Researcher: The target is TusC, a protein from Buchnera aphidicola, or possibly one domain of it. We start from a 63-residue minibinder.

Target: MNKIAFVFSHSPHGTSFGREGLDAIFGVSSILKKISLFFIGDGVLQLIKSYRSERILARNYTSAFSILSFYNIKNFYCCKSSLLERGLNFNTNFILNVNVLDSCVLRLKLVSYDAIINF

Starting binder: MPNIVDASKVKRVRRYARKFEHTGDGEEILAKGLKALLSGADSVTFEYDDKTITINFDDIFRN

The two are predicted to dock like this:
């Protein structure tokens, strides 16, 4: 079973990790049966639209995330404690339709995947 | 137990794929290269008419 978890753990600000993760997803989307995205730690900020991000990078970045549904990628998970630690909650207006889960539940889900890539 | 993949190795596969973007081989290199990496392989090799491309994941020169 080719079931792959893409974990985003870095902030979108000042790094290219989010874009690198999306590019990798698009590169393998035709050969994997199941792709899931996990947002933990500073990675939860990837889900937040922000005018303070550099406009050029943020616009391209946000558009690339929205294309995921076009590739039939629908499994998105976000760490609840990571949100709370950053003053956010599960009522926040995310750019993706994420399932907000406790960290222990996320860890159990991750064990079921064939591979994990952290960005 | 999932295979944990270093993002730097993903970047390496993407770099090779970009070198061959205009020949049409880039998509094959990207897809098969990432599949091999995700499966825990130490390398992947592609053979074309007059060349051989090998992507090494062990990075023995870094030791």
């Amino acid at each position: 079973m080719n079931k792959i978890a893409f974990v985003f753990s870095h902030s979108p600000h000042g790094t290219s990790f989010g874009r690198e993760g999306l590019d990798a997803i698009f590169g393998v989307s035709s050969i994997l049966k199941k792709i899931s995205l996990f947002f933990i730690g500073d990675g939860v900020l990837q889900l937040i639209k922000s005018y303070r991000s550099e406009r050029i990078l943020a616009r391209n970045y946000t558009s690339a995330f929205s294309i995921l549904s076009f590739y039939n990628i629908k499994n998105f998970y976000c760490c609840k404690s990571s949100l709370l630690e950053r003053g956010l909650n599960f009522n926040t207006n995310f750019i993706l339709n994420v399932n907000v889960l406790d960290s222990c539940v996320l860890r159990l889900k991750l064990v079921s995947y064939d591979a994990i890539i952290n960005f | 137990m999932p295979n944990i993949v270093d993002a730097s190795k993903v970047k390496r596969v993407r770099r090779y794929a970009r070198k061959f973007e205009h020949t049409g081989d880039g998509e094959e290199i990207l897809a098969k290269g990432l599949k091999a990496l995700l499966s825990g392989a130490d390398s992947v090799t592609f053979e074309y008419d007059d060349k051989t491309i090998t992507i090494n994941f062990d990075d023995i020169f870094r030791n």

What is the site like?

Modeller: It combines helices, strands and loops. One target helix carries F17, E20, D23, A24 and V28, and a strand runs from A115 to F119, with I4, I31 and L32 nearby. All structures and outcomes here are computed, so experiments might tell a different story.

Researcher: Each mutant is compared with the parent sequence, meaning the best binder so far. Weaker or stronger: the binder with R14E+L30Q+L34K?

Modeller: Weaker, by prediction. The substitutions reverse a charge on the binder's first helix and make two leucines on its second helix polar. Neither parent nor mutant can be placed reliably on the target, so there are no contacts to explain the result.

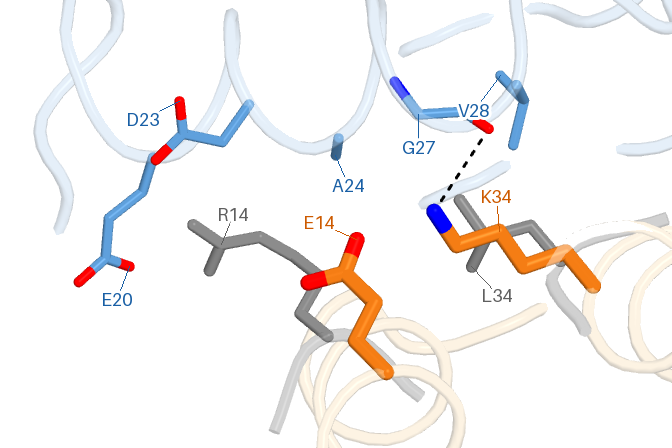
Binder substitutions R14E and L34K near target E20, D23, A24 and V28, with old side chains in gray, new ones in orange and target residues in blue. In every panel, a dashed line is a polar contact in that particular model; the discussion ignores those that don't recur across predictions.

Researcher: Suppose R14K+L34Q were introduced into the binder. What would happen to its binding?

Modeller: It is predicted to weaken. Position 14 stays positive this time, while position 34 again loses its hydrophobic side chain. The binding mode remains uncertain, and neither substitution can be singled out.

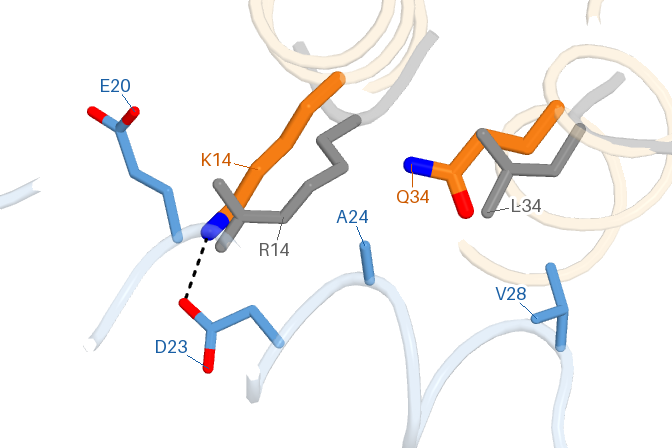
Binder substitutions R14K and L34Q near target E20, D23, A24 and V28.

Researcher: Tell me whether K11R affects how the binder binds the target.

Modeller: It seems to: predicted binding improves, and a well-defined complex appears. Binder R11, on the first helix, lies against target E20 and forms a salt bridge with it. Lysine is positive too, so the advantage may come from arginine's longer reach and broad guanidinium group, which suits a carboxylate. This mutant becomes the parent sequence.

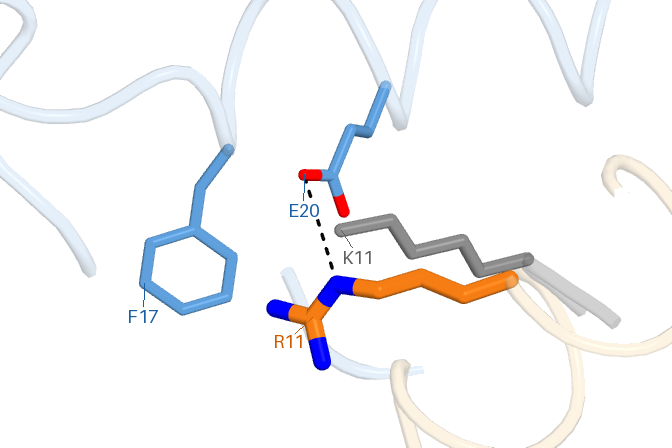
Binder substitution K11R beside target F17 and E20.

Researcher: What is the expected outcome of F20Y relative to that parent?

Modeller: Predicted binding is comparable. Neither ring at this first-helix position makes lasting contact with the target, so the added hydroxyl apparently has nothing to gain there. The binder keeps F20.

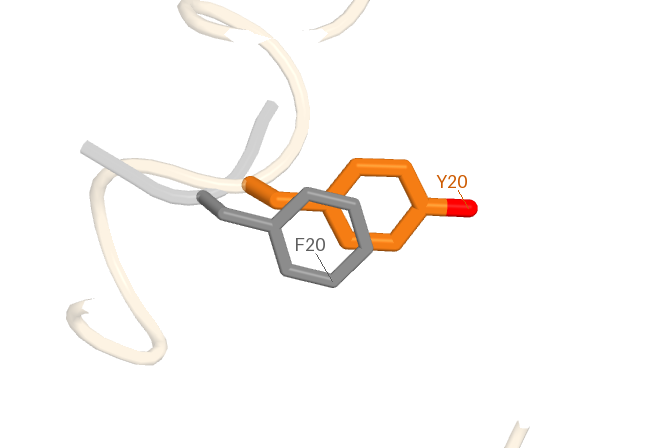
Binder substitution F20Y, with no target residue close enough to draw.

Researcher: Predict the consequence of V5I+A7L+A31G for target engagement.

Modeller: Probably no real change in modelled engagement, so none is kept. On the binder's first strand, I5 still rests on target I117 and keeps valine's backbone hydrogen bond to I116, but loses the one to N118. Binder L7 meets target F17 and F119 as alanine does, and position 31 only grazes the target either way. Elsewhere, binder R14 gains a salt bridge to target E20 while binder L38 leaves target A115. Gains and losses may cancel.

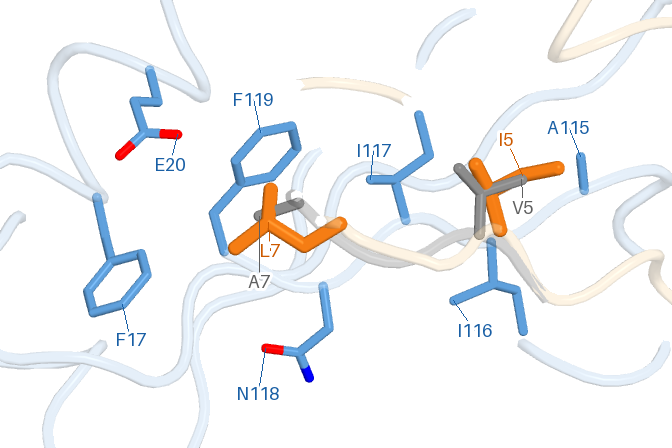
Binder substitutions V5I and A7L beside target F17, I116, I117, N118 and F119.

Researcher: What happens to binding if we go with V5M?

Modeller: Predicted binding gets weaker, and V5 stays. Valine pairs its backbone with target I116 and N118 and sets its side chain against I117, whereas the methionine mutant has no dependable placement. Valine and isoleucine both branch at the beta carbon, which favors strands, so flexible methionine may support this pairing less well.

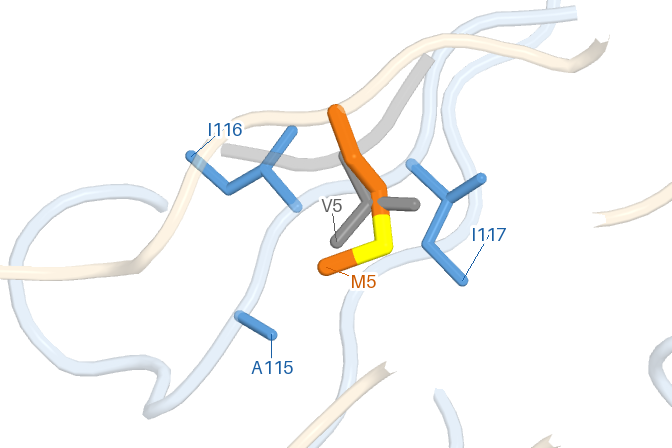
Binder substitution V5M beside target A115, I116 and I117.

Researcher: Weaker or stronger: the binder with K35V+I55M?

Modeller: Much stronger in the prediction, and both substitutions enter the parent sequence. On the binder's second helix, K35 leans on target I31, while V35 reaches both I31 and V28. Replacing a charge with a nonpolar group plausibly suits that hydrophobic patch. Position 55, on the third strand, has no persistent target contact either way, though it could contribute through the fold. Binder R11 also picks up target F17. The gain comes despite binder R14 losing a salt bridge to target D23 and binder L30 leaving target G27.

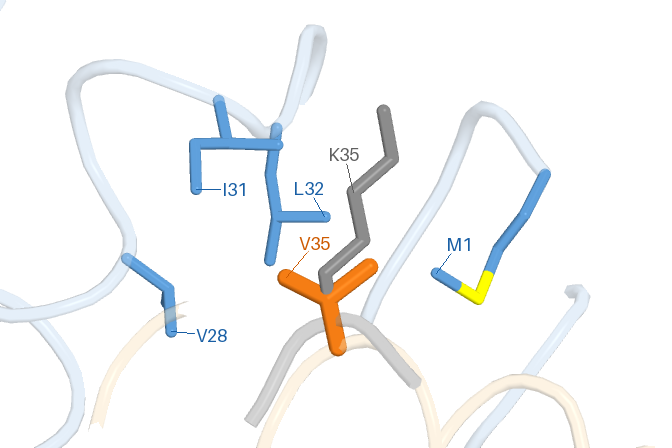
Binder substitution K35V beside target M1, V28, I31 and L32.

Researcher: Suppose we introduce L38A. What would happen?

Modeller: Modelled binding would weaken, so the parent stands. Binder L38, on the second helix, nestles against target I4, A115 and I117, which alanine only skims. Binder P2 also loses target Y113, and binder V10 loses target I117. In this background, the smaller side chain seems to loosen the surrounding packing.

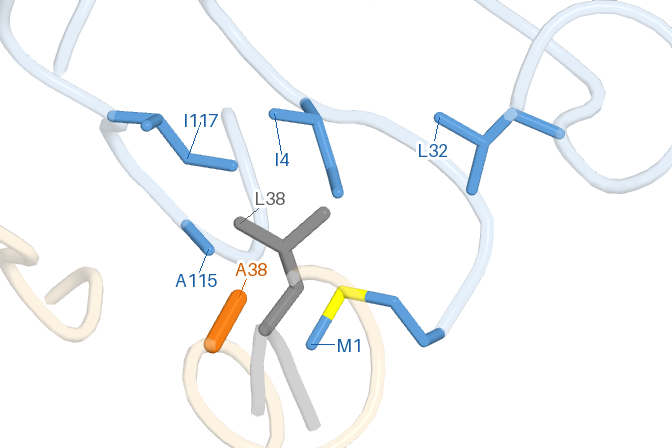
Binder substitution L38A beside target M1, I4, A115 and I117.

Researcher: Does R14L+L38V affect how the binder binds?

Modeller: It seems to: predicted binding weakens sharply, and the pair is dropped. Binder R14 hydrogen-bonds to the backbone of target E20, while leucine simply sits against acidic D23. Binder V38 keeps leucine's partners and adds target M1, and binder L30 and A31 gain some packing. However, binder V5 and A7 lose their backbone bonds to target N118, and A7 leaves target F17. Extra nonpolar contact apparently cannot offset these losses, though either substitution could be responsible.

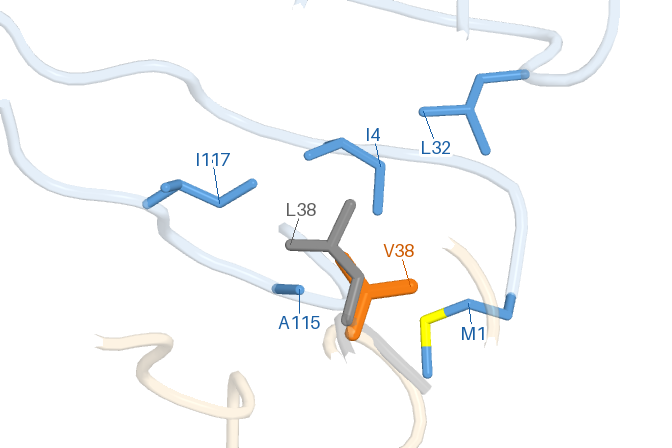
Binder substitution L38V beside target M1, I4, A115 and I117.

Researcher: Report the expected outcome of K9Q relative to the parent sequence.

Modeller: Predicted binding is improved, and Q9 is carried forward. Neither lysine nor glutamine at this first-helix position stays in touch with the target, so the contacts do not explain the gain.

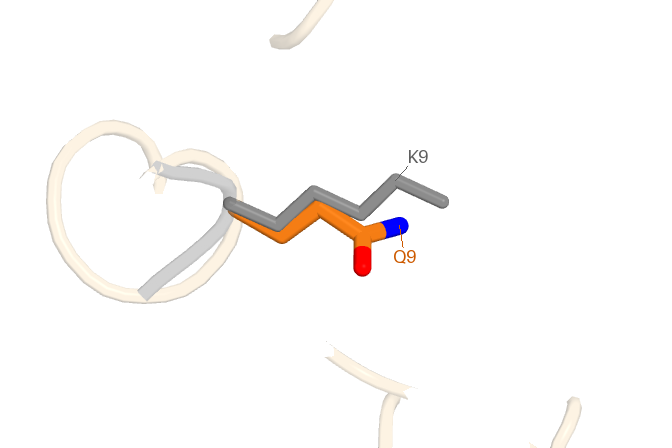
Binder substitution K9Q, with no target residue close enough to draw.

Researcher: Predict the consequence of R62A for target engagement.

Modeller: Essentially no change in computed engagement. This position, on the binder's third helix, has no consistent target partner as arginine or alanine, which fits the result. R62 remains.

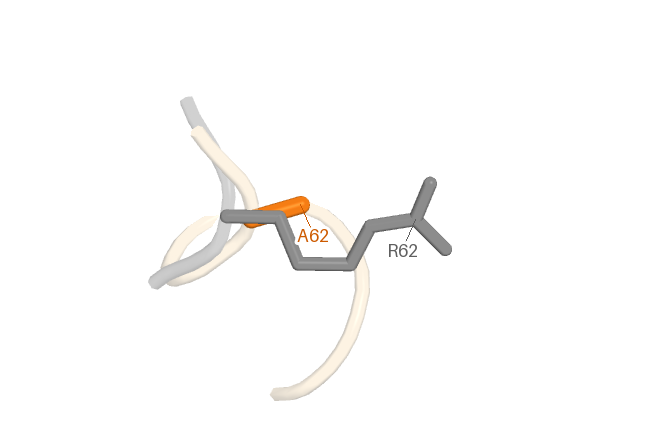
Binder substitution R62A, with no target residue close enough to draw.

Researcher: What happens if we go with I4S+R11W?

Modeller: Predicted binding gets much weaker, so neither is adopted. Binder I4, on the first strand, lies against target I116. Serine trades that for a hydrogen bond to target N118, and binder V5 gains one there too. Meanwhile, binder W11 loses arginine's salt bridge to target E20 and its packing with F17 and E20. The new hydrogen bonds seem poor compensation, but the blame cannot be divided between the substitutions.

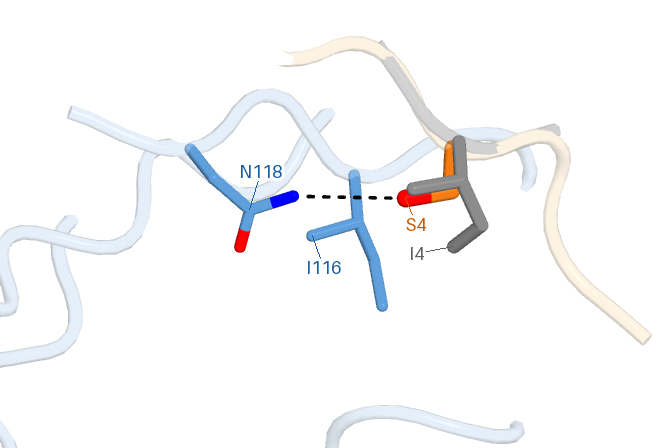
Binder substitution I4S beside target I116 and N118.

Researcher: Weaker or stronger: the binder with P2Y?

Modeller: Far weaker, as modelled, and proline stays. Binder P2, in the N-terminal loop, tucks against target V111, Y113, A115 and I116. Tyrosine only brushes Y113 and D114, and binder I4 loses its hold on target I116. Proline's compact, rigid ring probably fits this spot and helps position the following strand.

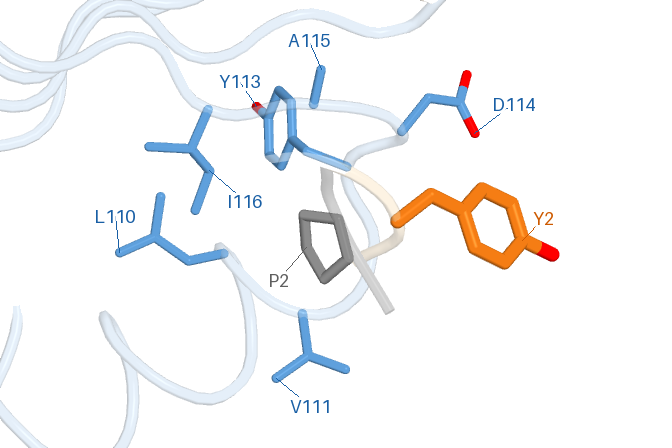
Binder substitution P2Y beside target V111, Y113, D114, A115 and I116.

Researcher: Suppose A7K+L34M were introduced. What would happen to binding?

Modeller: It is expected to weaken greatly, leaving the parent unchanged. Binder K7 still meets target F17 and F119 but loses alanine's backbone bond to N118. Leucine is tolerated here in the earlier triple mutant, so charge beside these rings may matter more than size. Binder M34 keeps target V28 but loses leucine's contact with A24, and binder V35 slips off V28. Binder N3 gains target A115, and binder R14 bridges to target D23, without rescuing the mutant. Neither substitution is tested alone.

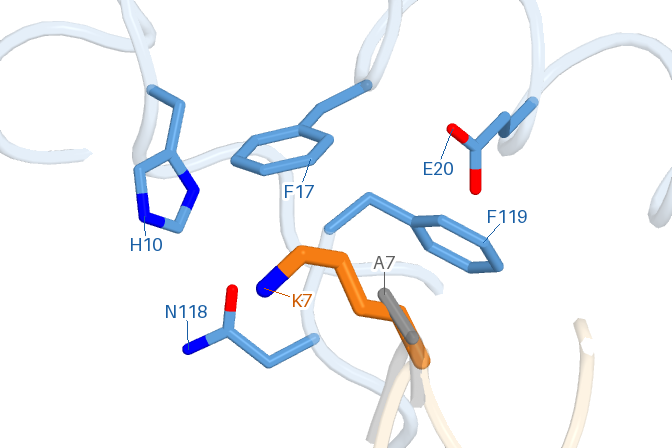
Binder substitution A7K beside target F17, E20, N118 and F119.

Researcher: Tell me whether R12K+L30F+L38A affects binding.

Modeller: It seems to: predicted binding improves, and all three join the parent sequence. Binder F30 reaches target A24, whereas L30 has no stable contact. Position 12 has none before or after, and A38 again gives up leucine's close packing. Binder A31 settles on target V28, binder L34 moves from target A24 to I117, which binder V10 leaves, and binder R14 forms a salt bridge with target D23. Since L38A alone hurts an earlier parent, I suspect F30 helps the second helix reseat, but its effect is not isolated.

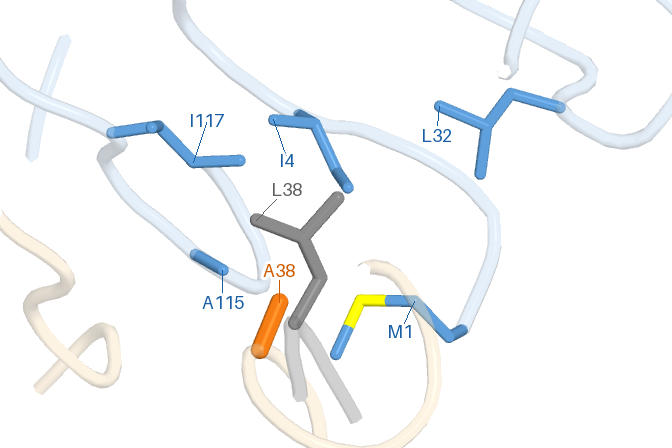
Binder substitution L38A beside target M1, I4, A115 and I117.

Researcher: What is the expected outcome of R14H relative to this parent?

Modeller: Predicted binding is impaired, so R14 stays. Its salt bridge with target D23 disappears, and histidine finds no lasting partner. Being shorter and mostly neutral, histidine is probably a poor match for that carboxylate.

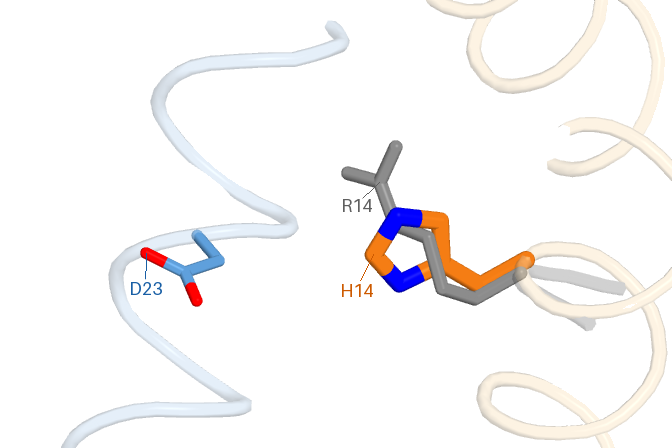
Binder substitution R14H beside target D23.

Researcher: Which design is best overall?

Modeller: The one with K9Q+K11R+R12K+L30F+K35V+L38A+I55M. It is predicted to bind far better than the starting binder, with a confidently modelled interface.

Final binder: MPNIVDASQVRKVRRYARKFEHTGDGEEIFAKGLVALASGADSVTFEYDDKTITMNFDDIFRN

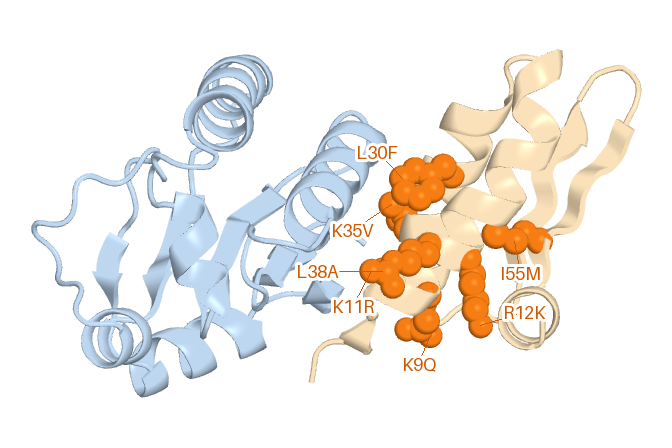
The final complex, with the target in pale blue, the binder in pale orange and side chains that differ from the start as orange spheres.

Researcher: What does this target want from a binder?

Modeller: The predictions favor a strand whose backbone, at binder N3, V5 and the adjoining A7, pairs with target D114, I116 and N118. Around it they favor compact proline at binder position 2, branched hydrophobic residues at 4 and 5 against target I116 and I117, and nonpolar residues at 7 and 10 beside target F119.

They also favor arginines at binder positions 11 and 14, facing target E20 and D23, and a hydrophobic face on the second helix: F30 against target A24, A31 and L34 against V28, and V35 against M1, V28, I31 and L32. Position 38 depends on context, with leucine beating alanine as a single change, yet alanine present in the best design.

They argue against tyrosine at binder position 2, methionine at 5 and histidine at 14. With less certainty, since the evidence comes from combined substitutions, they also disfavor a charge at 7, tryptophan at 11, and polar side chains at 4, 34 or 35.